# Reading an antibody interface on a YueH-like protein

The target, a YueH-like protein from Anoxybacillus: MSKMKIRKTCIHQDSTQQNVYIYENKKEQYIVVAIPYLEWSMHVTYDDFTHIESRLQQSLANVLDEQYVRPLAMKLAQWMREM

The starting antibody Fv: VH: EVQLVESGGGLVKPGGSLRLSCAASGFTFSNYFMHWVRQTPEKRLEWVATIFDVTGTAYFPDSVKGRFTISRDNAKNSLYLQMNSLRAEDTAVYYCAREIIDPDTGLVAGLDVWGQGTTVTVSS VL: DIVMTQTPLSLSVTPGQPASISCKSSQRVDDEDLPSQLNWYLQKPGQSPQLLIYYGSKRASGVPDRFSGSGSGTDFTLKISRVEAEDVGVYYCMQSFQLPDTFGGGTKVEIK

A model of the two together, with the target as the first chain:
């Protein structure tokens, strides 16, 4: 089945919290994660989860300074795994 | 037996280059983030480079960015550090290290396996 | 860069007595949604560093339970409940929360 969760996090140090939308479709076996503040999203299949931190960091590096990428990627990976 | 073995250290003049190698065995190398960490003669530890498991994404501190390149060959279980434009302050013992994945969180954690180190000396 | 400050710089301990090492960071190395990105290493004489504690308080595999880590935010402590001769060496804390990854300056532990 499908479900949506909304999480909140600061993207930059001392910034306001921003919404992170996580949609899972279990039938089609994928997750979409989106952060409107960054105009960024990523579609992830279950096969991609083994290397999810590296894939998230590679994608986020297009929209964030590298010093902020790793903590955000770790949170997303954790929240996606919790779905 | 999980093992990391560095090689390629030596004496080099300022402005020179060296390539360090790290041979991995006893684990599925392609599943792990890998690092280079150096220890100065004053015994301070300094992170030098990170390379991700399969994406090839790499990070460096400003002190070496643009001069050092990290790479890996997952088919050969090998990690490399190319060091160019070497300076006296790059003199150190260079370790390769593996970053553990915590089984409960699924996230990377500390550096659980270190090699024996290889010595790089940069002097005129 | 996050500066990691360890105290004391050295300590001399009678075997069987406790030891405590402080690590303070110049800014937070955690947030509410992640475990602390704070690690402790021991480098015994003539050896490479070995991981003792990660996530601020989680013991690495094979590490005796006399080693414990605590703390959060900017203040972390490594405790050894009963120091043994094999615990001699230099202890380093490290943060991997924000690039660049940085180490503390080390705390030398010796037996008196």
């Amino acid at each position: 089945m499908s479900k949506m969760k909304i999480r909140k996090t600061c993207i930059h140090q001392d910034s306001t919290q921003q919404n992170v939308y996580i949609y899972e479709n279990k039938k089609e076996q994928y997750i979409v994660v989106a952060i409107p503040y960054l105009e960024w999203s990523m579609h992830v299949t279950y096969d991609d989860f083994t290397h999810i931190e590296s894939r998230l960091q590679q994608s986020l590096a297009n929209v964030l300074d590298e010093q902020y990428v790793r903590p955000l990627a770790m949170k997303l990976a954790q929240w996606m795994r919790e779905m | 037996e999980v093992q990391l073995v560095e090689s390629g250290g030596g004496l080099v003049k300022p402005g020179g280059s060296l390539r360090l190698s790290c041979a991995a065995s006893g684990f599925t190398f392609s599943n792990y983030f890998m690092h280079w960490v150096r220890q100065t003669p004053e015994k301070r530890l300094e992170w030098v480079a990170t390379i991700f498991d399969v994406t090839g994404t790499a990070y460096f501190p400003d002190s070496v960015k643009g001069r050092f390149t990290i790479s890996r060959d997952n088919a050969k279980n090998s990690l490399y550090l190319q060091m160019n434009s070497l300076r006296a302050e790059d003199t150190a013992v260079y370790y390769c290290a593996r970053e553990i994945i915590d089984p409960d969180t699924g996230l990377v954690a500390g550096l659980d396996v270190w090699g024996q180190g290889t010595t790089v000396t940069v002097s005129s | 860069d996050i500066v990691m400050t360890q105290t004391p710089l050295s300590l001399s301990v009678t075997p069987g007595q406790p030891a405590s090492i402080s690590c303070k960071s110049s800014q937070r190395v955690d947030d509410e949604d992640l475990p602390s990105q704070l690690n402790w290493y021991l480098q015994k004489p003539g050896q490479s560093p070995q991981l003792l504690i990660y996530y601020g308080s989680k013991r690495a595999s094979g590490v005796p339970d006399r080693f414990s880590g605590s703390g959060s935010g900017t203040d972390f402590t490594l405790k050894i409940s009963r120091v043994e001769a094999e615990d001699v060496g230099v202890y380093y804390c490290m943060q991997s929360f924000q690039l660049p990854d940085t180490f503390g300056g080390g705390t030398k532990v010796e037996i008196k």

The site is mostly helical. The VH loops meet target His51 through Gln58 and reach across to Arg81, while the VL loops lie mainly along the target helix from Glu66 to Trp79. Binder residues are labelled VH or VL and numbered sequentially along each chain. All structures and outcomes come from computation, and none is a laboratory measurement. Each variant is built on, and compared with, the working design, meaning the best so far.

## CDR-L3 and the patch around target His51

Q: What happens with VL p.Leu99His, in CDR-L3?

A: Predicted affinity holds about level, and leucine stays. Leucine rests against target Glu66 and Arg70, which histidine only grazes. Elsewhere, VH Lys65 loses its salt bridge to target Glu66 while VH Glu99 gains one to target Arg70, so losses and gains may cancel.

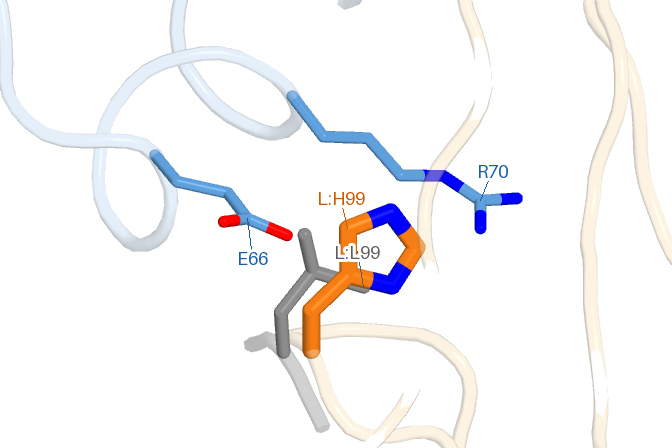
VL p.Leu99His, with the old side chain in gray, the new one in orange, and target Glu66 and Arg70 in blue. The close-ups each come from a single predicted structure, whose polar contacts are dashed; the description keeps to bonds found in a majority of the models.

Q: How about VH p.Asn31Tyr in CDR-H1 together with VH p.Val54Gln in CDR-H2?

A: This variant comes out far behind in the prediction. Beforehand, the asparagine skims target Thr50 and His51, and the valine sits against His51. The variant cannot be placed reliably on the target, so there are no new contacts to explain the drop.

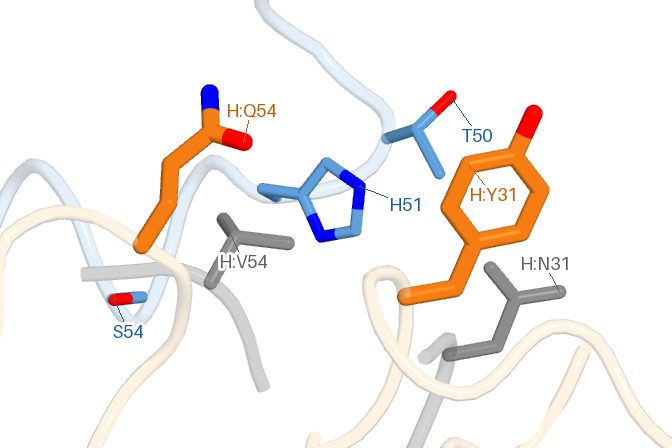
VH p.Asn31Tyr and p.Val54Gln near target Thr50, His51 and Ser54.

## CDR-H3

Q: What do VH p.Gly106Leu and VH p.Val108Thr do together?

A: Predicted affinity rises sharply, and both mutations enter the working design. Leucine keeps glycine's backbone hydrogen bond to target Arg81 and adds packing against that residue. Threonine, shaped like valine but carrying a hydroxyl, keeps the backbone bond and packing with target Glu53 and adds hydrogen bonds to target Glu53 and Arg70. That arginine also switches its salt bridge from VL Asp101 to VH Glu99. Adding contacts while keeping the backbone bonds plausibly helps, though neither mutation is tested alone.

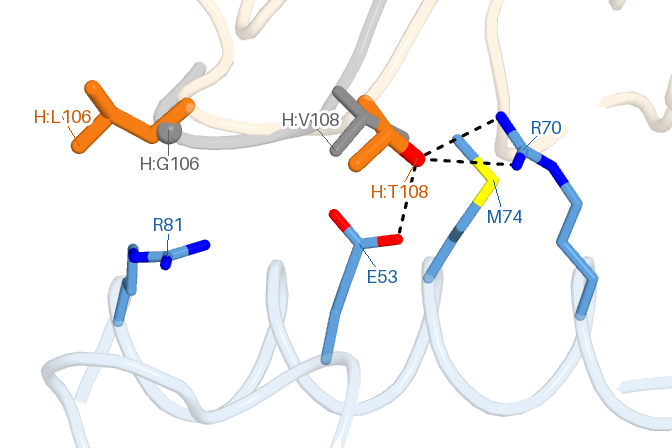
VH p.Gly106Leu and p.Val108Thr with target Glu53, Arg70, Met74 and Arg81.

Q: And VH p.Glu99Gln with VH p.Gly110Ala, toward the two ends of the loop?

A: The pair ranks higher and is carried forward. Neutral glutamine gives up the salt bridge to target Arg70, which pairs with VL Asp101 again and loses hydrogen bonds to VH Thr108 and VL Gln37. Neither new residue touches the target consistently, nor does the replaced glycine. Alanine may stiffen the loop, but the contacts alone do not explain the gain.

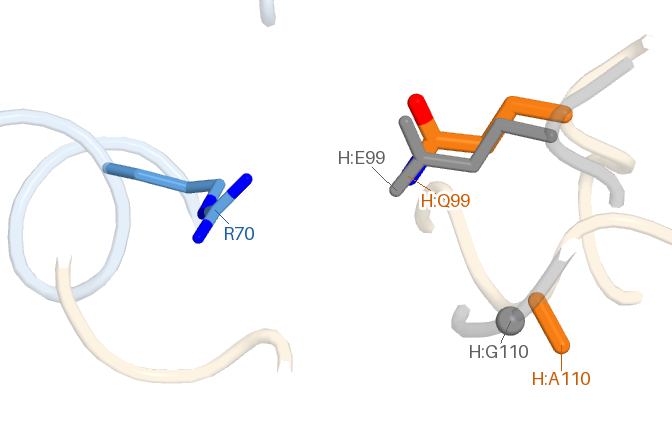
VH p.Glu99Gln and p.Gly110Ala with target Arg70.

## CDR-H1, CDR-H2 and CDR-L1

Q: What follows from VH p.Val54Ile and VH p.Thr57Val, both in CDR-H2?

A: They are predicted to weaken binding. Isoleucine lies against target His51 just as valine does, and the new valine presses on target Gln58, which threonine hardly reaches. The contacts give no clear cause, and extra nonpolar contact evidently guarantees no gain.

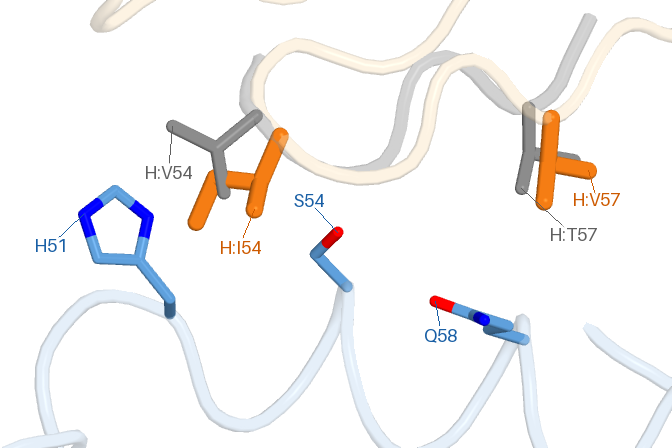
VH p.Val54Ile and p.Thr57Val beside target His51, Ser54 and Gln58.

Q: Suppose two aromatics become small and polar, through VH p.Phe33Asn in CDR-H1 and VH p.Phe52Ser in CDR-H2?

A: Predicted affinity falls steeply. Both rings cover target Ser54, and VH Phe52 also meets target Gln57, whereas the replacements make only glancing contact. In CDR-H3, the hydrogen bonds to target Glu53 and Arg81 disappear too, suggesting that bulk here helps seat the neighbouring loop.

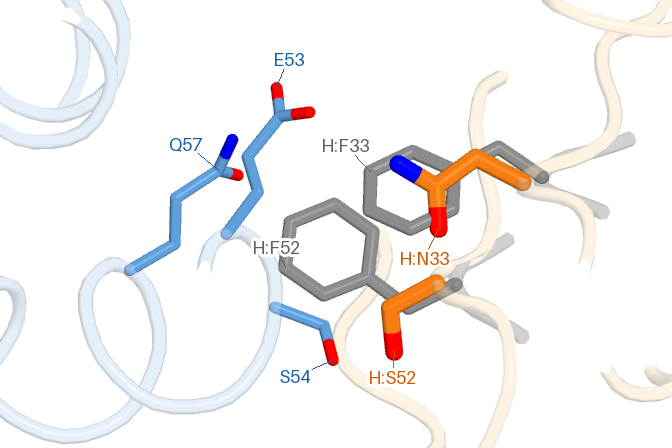
VH p.Phe33Asn and p.Phe52Ser facing target Glu53, Ser54 and Gln57.

Q: Where does the single mutation VL p.Asp31Pro, in CDR-L1, land?

A: It ranks far lower. Aspartate lies against target Lys75 and forms a salt bridge with it, while proline makes no lasting contact. The CDR-H3 hydrogen bonds to target Glu53 and Arg81 are again lost. The missing charge is a likely cause, although proline may also distort the loop.

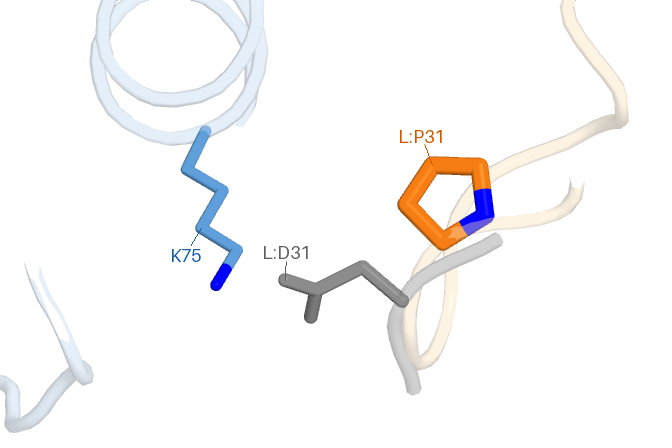
VL p.Asp31Pro next to target Lys75.

Q: Back in CDR-H1, what of VH p.Asn31Asp with VH p.Phe33His?

A: The result is a poorer predicted binder. Aspartate, like asparagine, only brushes target His51. Histidine retains a ring but loses most of phenylalanine's contact with target Ser54. That hints at a preference for the larger, nonpolar ring, though the added negative charge could also contribute.

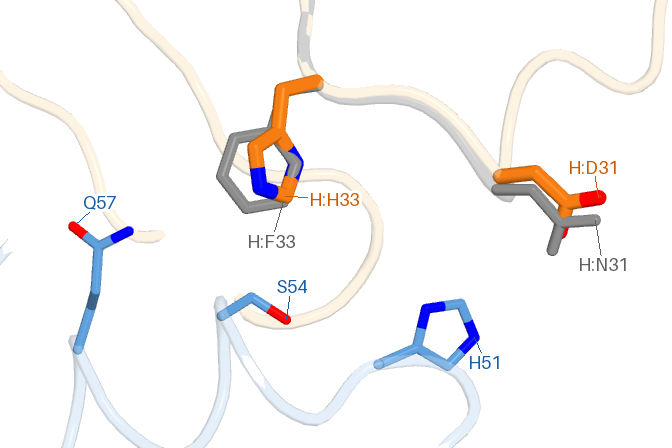
VH p.Asn31Asp and p.Phe33His with target His51, Ser54 and Gln57.

## Across the VH and VL surfaces

Q: How do two tyrosines fare, VH p.Thr57Tyr in CDR-H2 and VL p.Asp101Tyr in CDR-L3?

A: They come out far behind in the prediction. In the working design, the threonine scarcely meets target Gln58, and the aspartate forms a salt bridge with target Arg70. Tyrosine cannot supply that charge and needs more room, but with no dependable model of this complex, either explanation is conjecture.

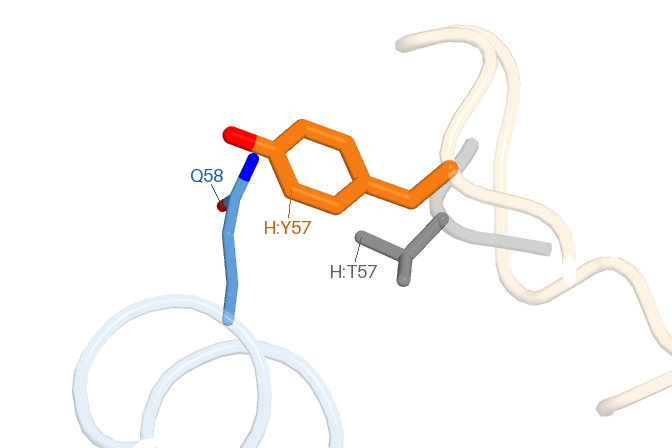
VH p.Thr57Tyr near target Gln58, with the variant overlaid on the earlier design's pose.

Q: What about VH p.Thr55Asn in CDR-H2 plus VL p.Gln37Pro in CDR-L1?

A: Together they are predicted to weaken binding greatly. Asparagine exchanges threonine's packing against target Ser54 and Gln58 for a hydrogen bond to Gln58. Proline still touches target Met74, as glutamine does, yet CDR-H3 loses its hydrogen bonds to target Glu53 and Arg81. Proline's constrained backbone may shift the loops, although its effect is not isolated.

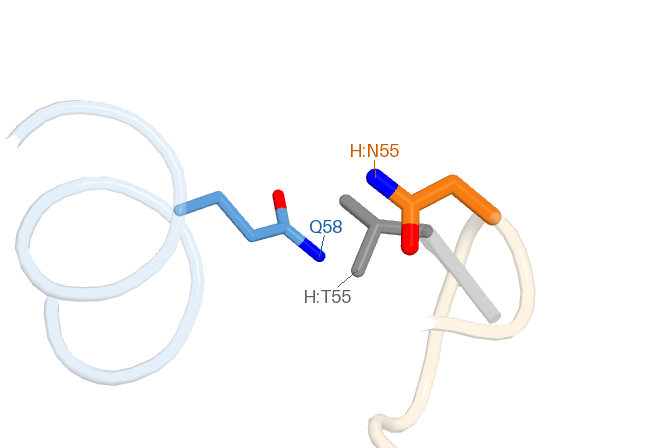
VH p.Thr55Asn and target Gln58, with the old binder overlaid on the new pose.

Q: What comes of VH p.Thr55Arg, paired with VL p.Leu99Val in CDR-L3?

A: The ranking is essentially unchanged, and neither mutation is kept. Arginine gives up threonine's packing and only skims target Gln58, but VH Phe52 and VH Thr57 pick up contacts with that glutamine, perhaps compensating. Valine meets target Glu66 as leucine does.

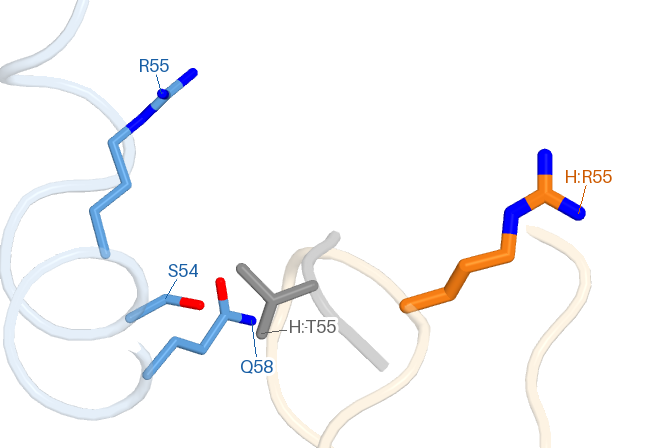
VH p.Thr55Arg among target Ser54, Arg55 and Gln58.

Q: What if VH p.Val54Gln is combined with VL p.Leu34Thr, in CDR-L1?

A: This is a much poorer predicted binder. Glutamine loses valine's hold on target His51. Leucine spans target Pro71, Met74 and Lys75, but the shorter threonine misses Pro71. Backbone hydrogen bonds to target Gln78 and Arg81 also go. Both mutations put polar groups where nonpolar ones pack, so either could be responsible.

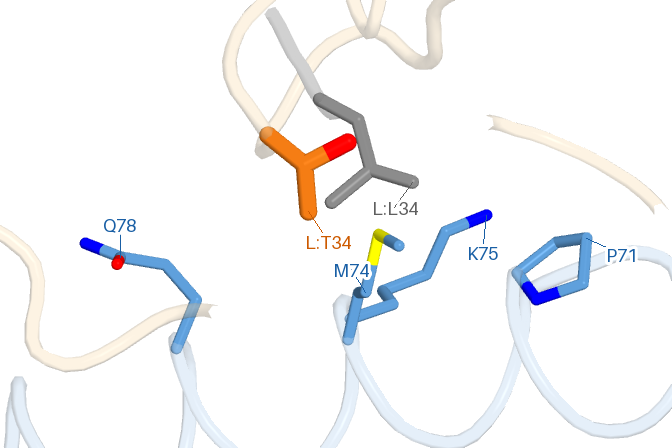
VL p.Leu34Thr with target Pro71, Met74, Lys75 and Gln78.

Q: How does VH p.Leu106Val in CDR-H3 do alongside VL p.Asp101Gly in CDR-L3?

A: The variant ranks far lower. It replaces the leucine lying against target Arg81 and the aspartate paired with target Arg70, and no trustworthy bound arrangement emerges. Both variants lacking VL Asp101 end this way, which points to its salt bridge, though each carries another mutation.

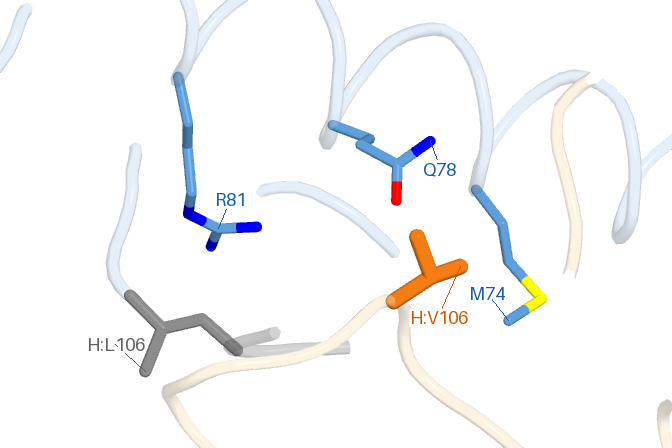
VH p.Leu106Val near target Met74, Gln78 and Arg81, with the variant overlaid on the earlier design's pose.

## The helical faces under CDR-H2 and CDR-L1

Q: What does VH p.Phe52Leu do by itself?

A: It comes out ahead in the prediction and joins the working design. Leucine preserves the ring's packing against target Ser54 and Gln57. Around it, VH Thr55 gains a hydrogen bond to target Ser54, VH Tyr59 gains one to target Gln57, and VH Phe33 settles against target Glu53. Leucine may let its neighbours approach more closely while still filling space that serine leaves empty.

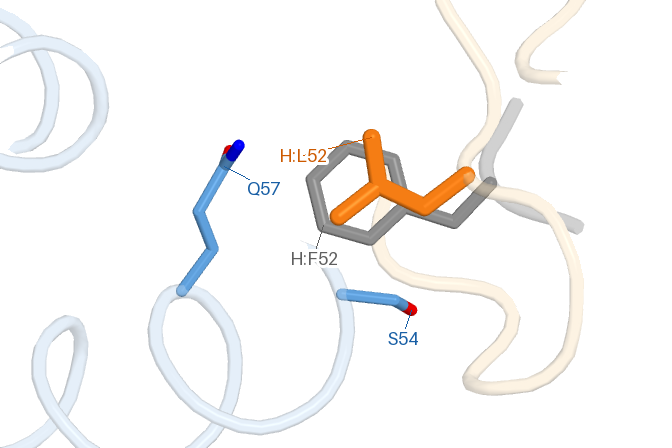
VH p.Phe52Leu beside target Ser54 and Gln57.

Q: In CDR-L1, what is the effect of VL p.Asp33Glu with VL p.Leu34Tyr?

A: Predicted affinity falls. Glutamate keeps aspartate's contacts with target Lys75, Gln78 and Trp79, and tyrosine keeps leucine's with target Pro71, Met74 and Lys75. Only the contact between VL Gln98 and target Gln67 is lost. The larger side chains may fit less comfortably, but the contacts say little about why.

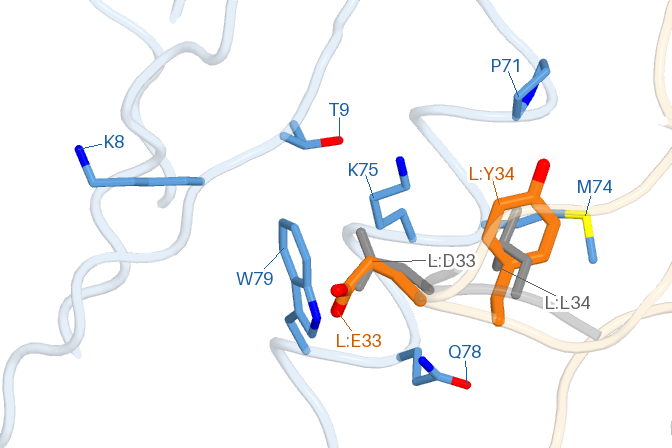
VL p.Asp33Glu and p.Leu34Tyr with target residues including Pro71, Met74, Lys75, Gln78 and Trp79.

Q: And VL p.Asp33Thr alone?

A: Predicted binding is about the same, so aspartate remains. Threonine likewise lies against target Lys75 and Trp79 and keeps the backbone hydrogen bond to target Gln78. Negative charge appears dispensable at this position.

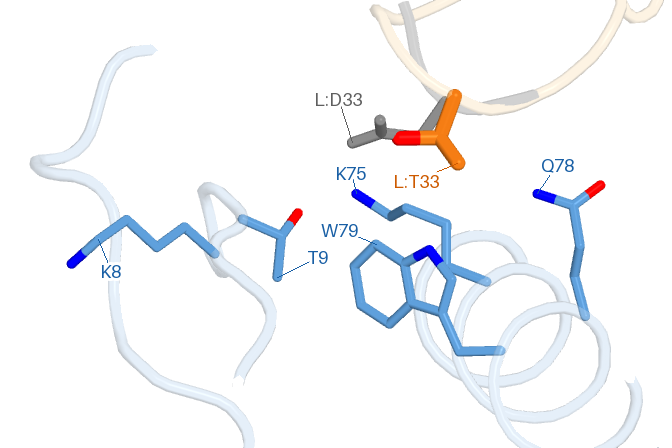
VL p.Asp33Thr with target Lys8, Thr9, Lys75, Gln78 and Trp79.

## The whole interface

The best design overall: VH: EVQLVESGGGLVKPGGSLRLSCAASGFTFSNYFMHWVRQTPEKRLEWVATILDVTGTAYFPDSVKGRFTISRDNAKNSLYLQMNSLRAEDTAVYYCARQIIDPDTLLTAALDVWGQGTTVTVSS VL: DIVMTQTPLSLSVTPGQPASISCKSSQRVDDEDLPSQLNWYLQKPGQSPQLLIYYGSKRASGVPDRFSGSGSGTDFTLKISRVEAEDVGVYYCMQSFQLPDTFGGGTKVEIK

It carries VH p.Phe52Leu, p.Glu99Gln, p.Gly106Leu, p.Val108Thr and p.Gly110Ala, with VL unchanged. It ranks far higher than the start, and its interface is modelled with confidence.

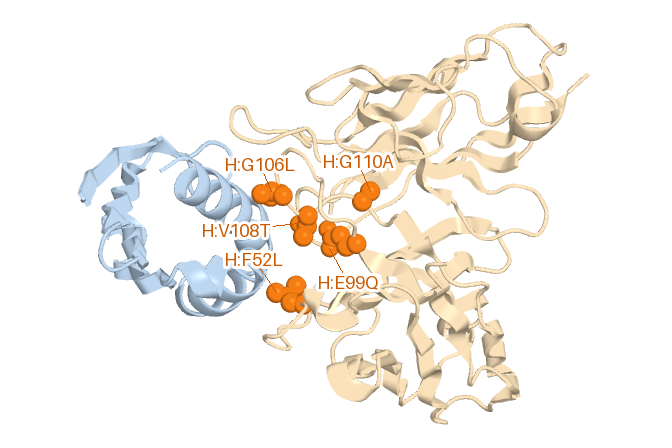
The final complex, with the target pale blue, the binder pale orange and side chains that differ from the start as orange spheres.

In CDR-H3, the predictions favor VH Leu106 against target Arg81 and a small hydroxyl side chain, VH Thr108, at target Glu53. The backbone bonds to these two target residues vanish in several of the poorest variants. VH Gln99 and Ala110 are favored as a pair, without steady contacts of their own.

Along target His51 to Gln57, the predictions favor nonpolar side chains of fitting size: VH Phe33, Leu52 and Val54. On the other helix, they favor acidic partners for the basic residues, VL Asp31 for target Lys75 and VL Asp101 for target Arg70, with nonpolar VL Leu34 covering target Pro71 and Met74. The evidence is most direct for VH Leu52 and VL Asp31, where single mutations change the ranking.

VL positions 33 and 99 and VH position 55 accept some substitutions without predicted gain. The changes to avoid, as far as mostly paired mutations can show, are removing those two acidic partners, putting proline into CDR-L1, and making the favored nonpolar residues more polar or bulkier.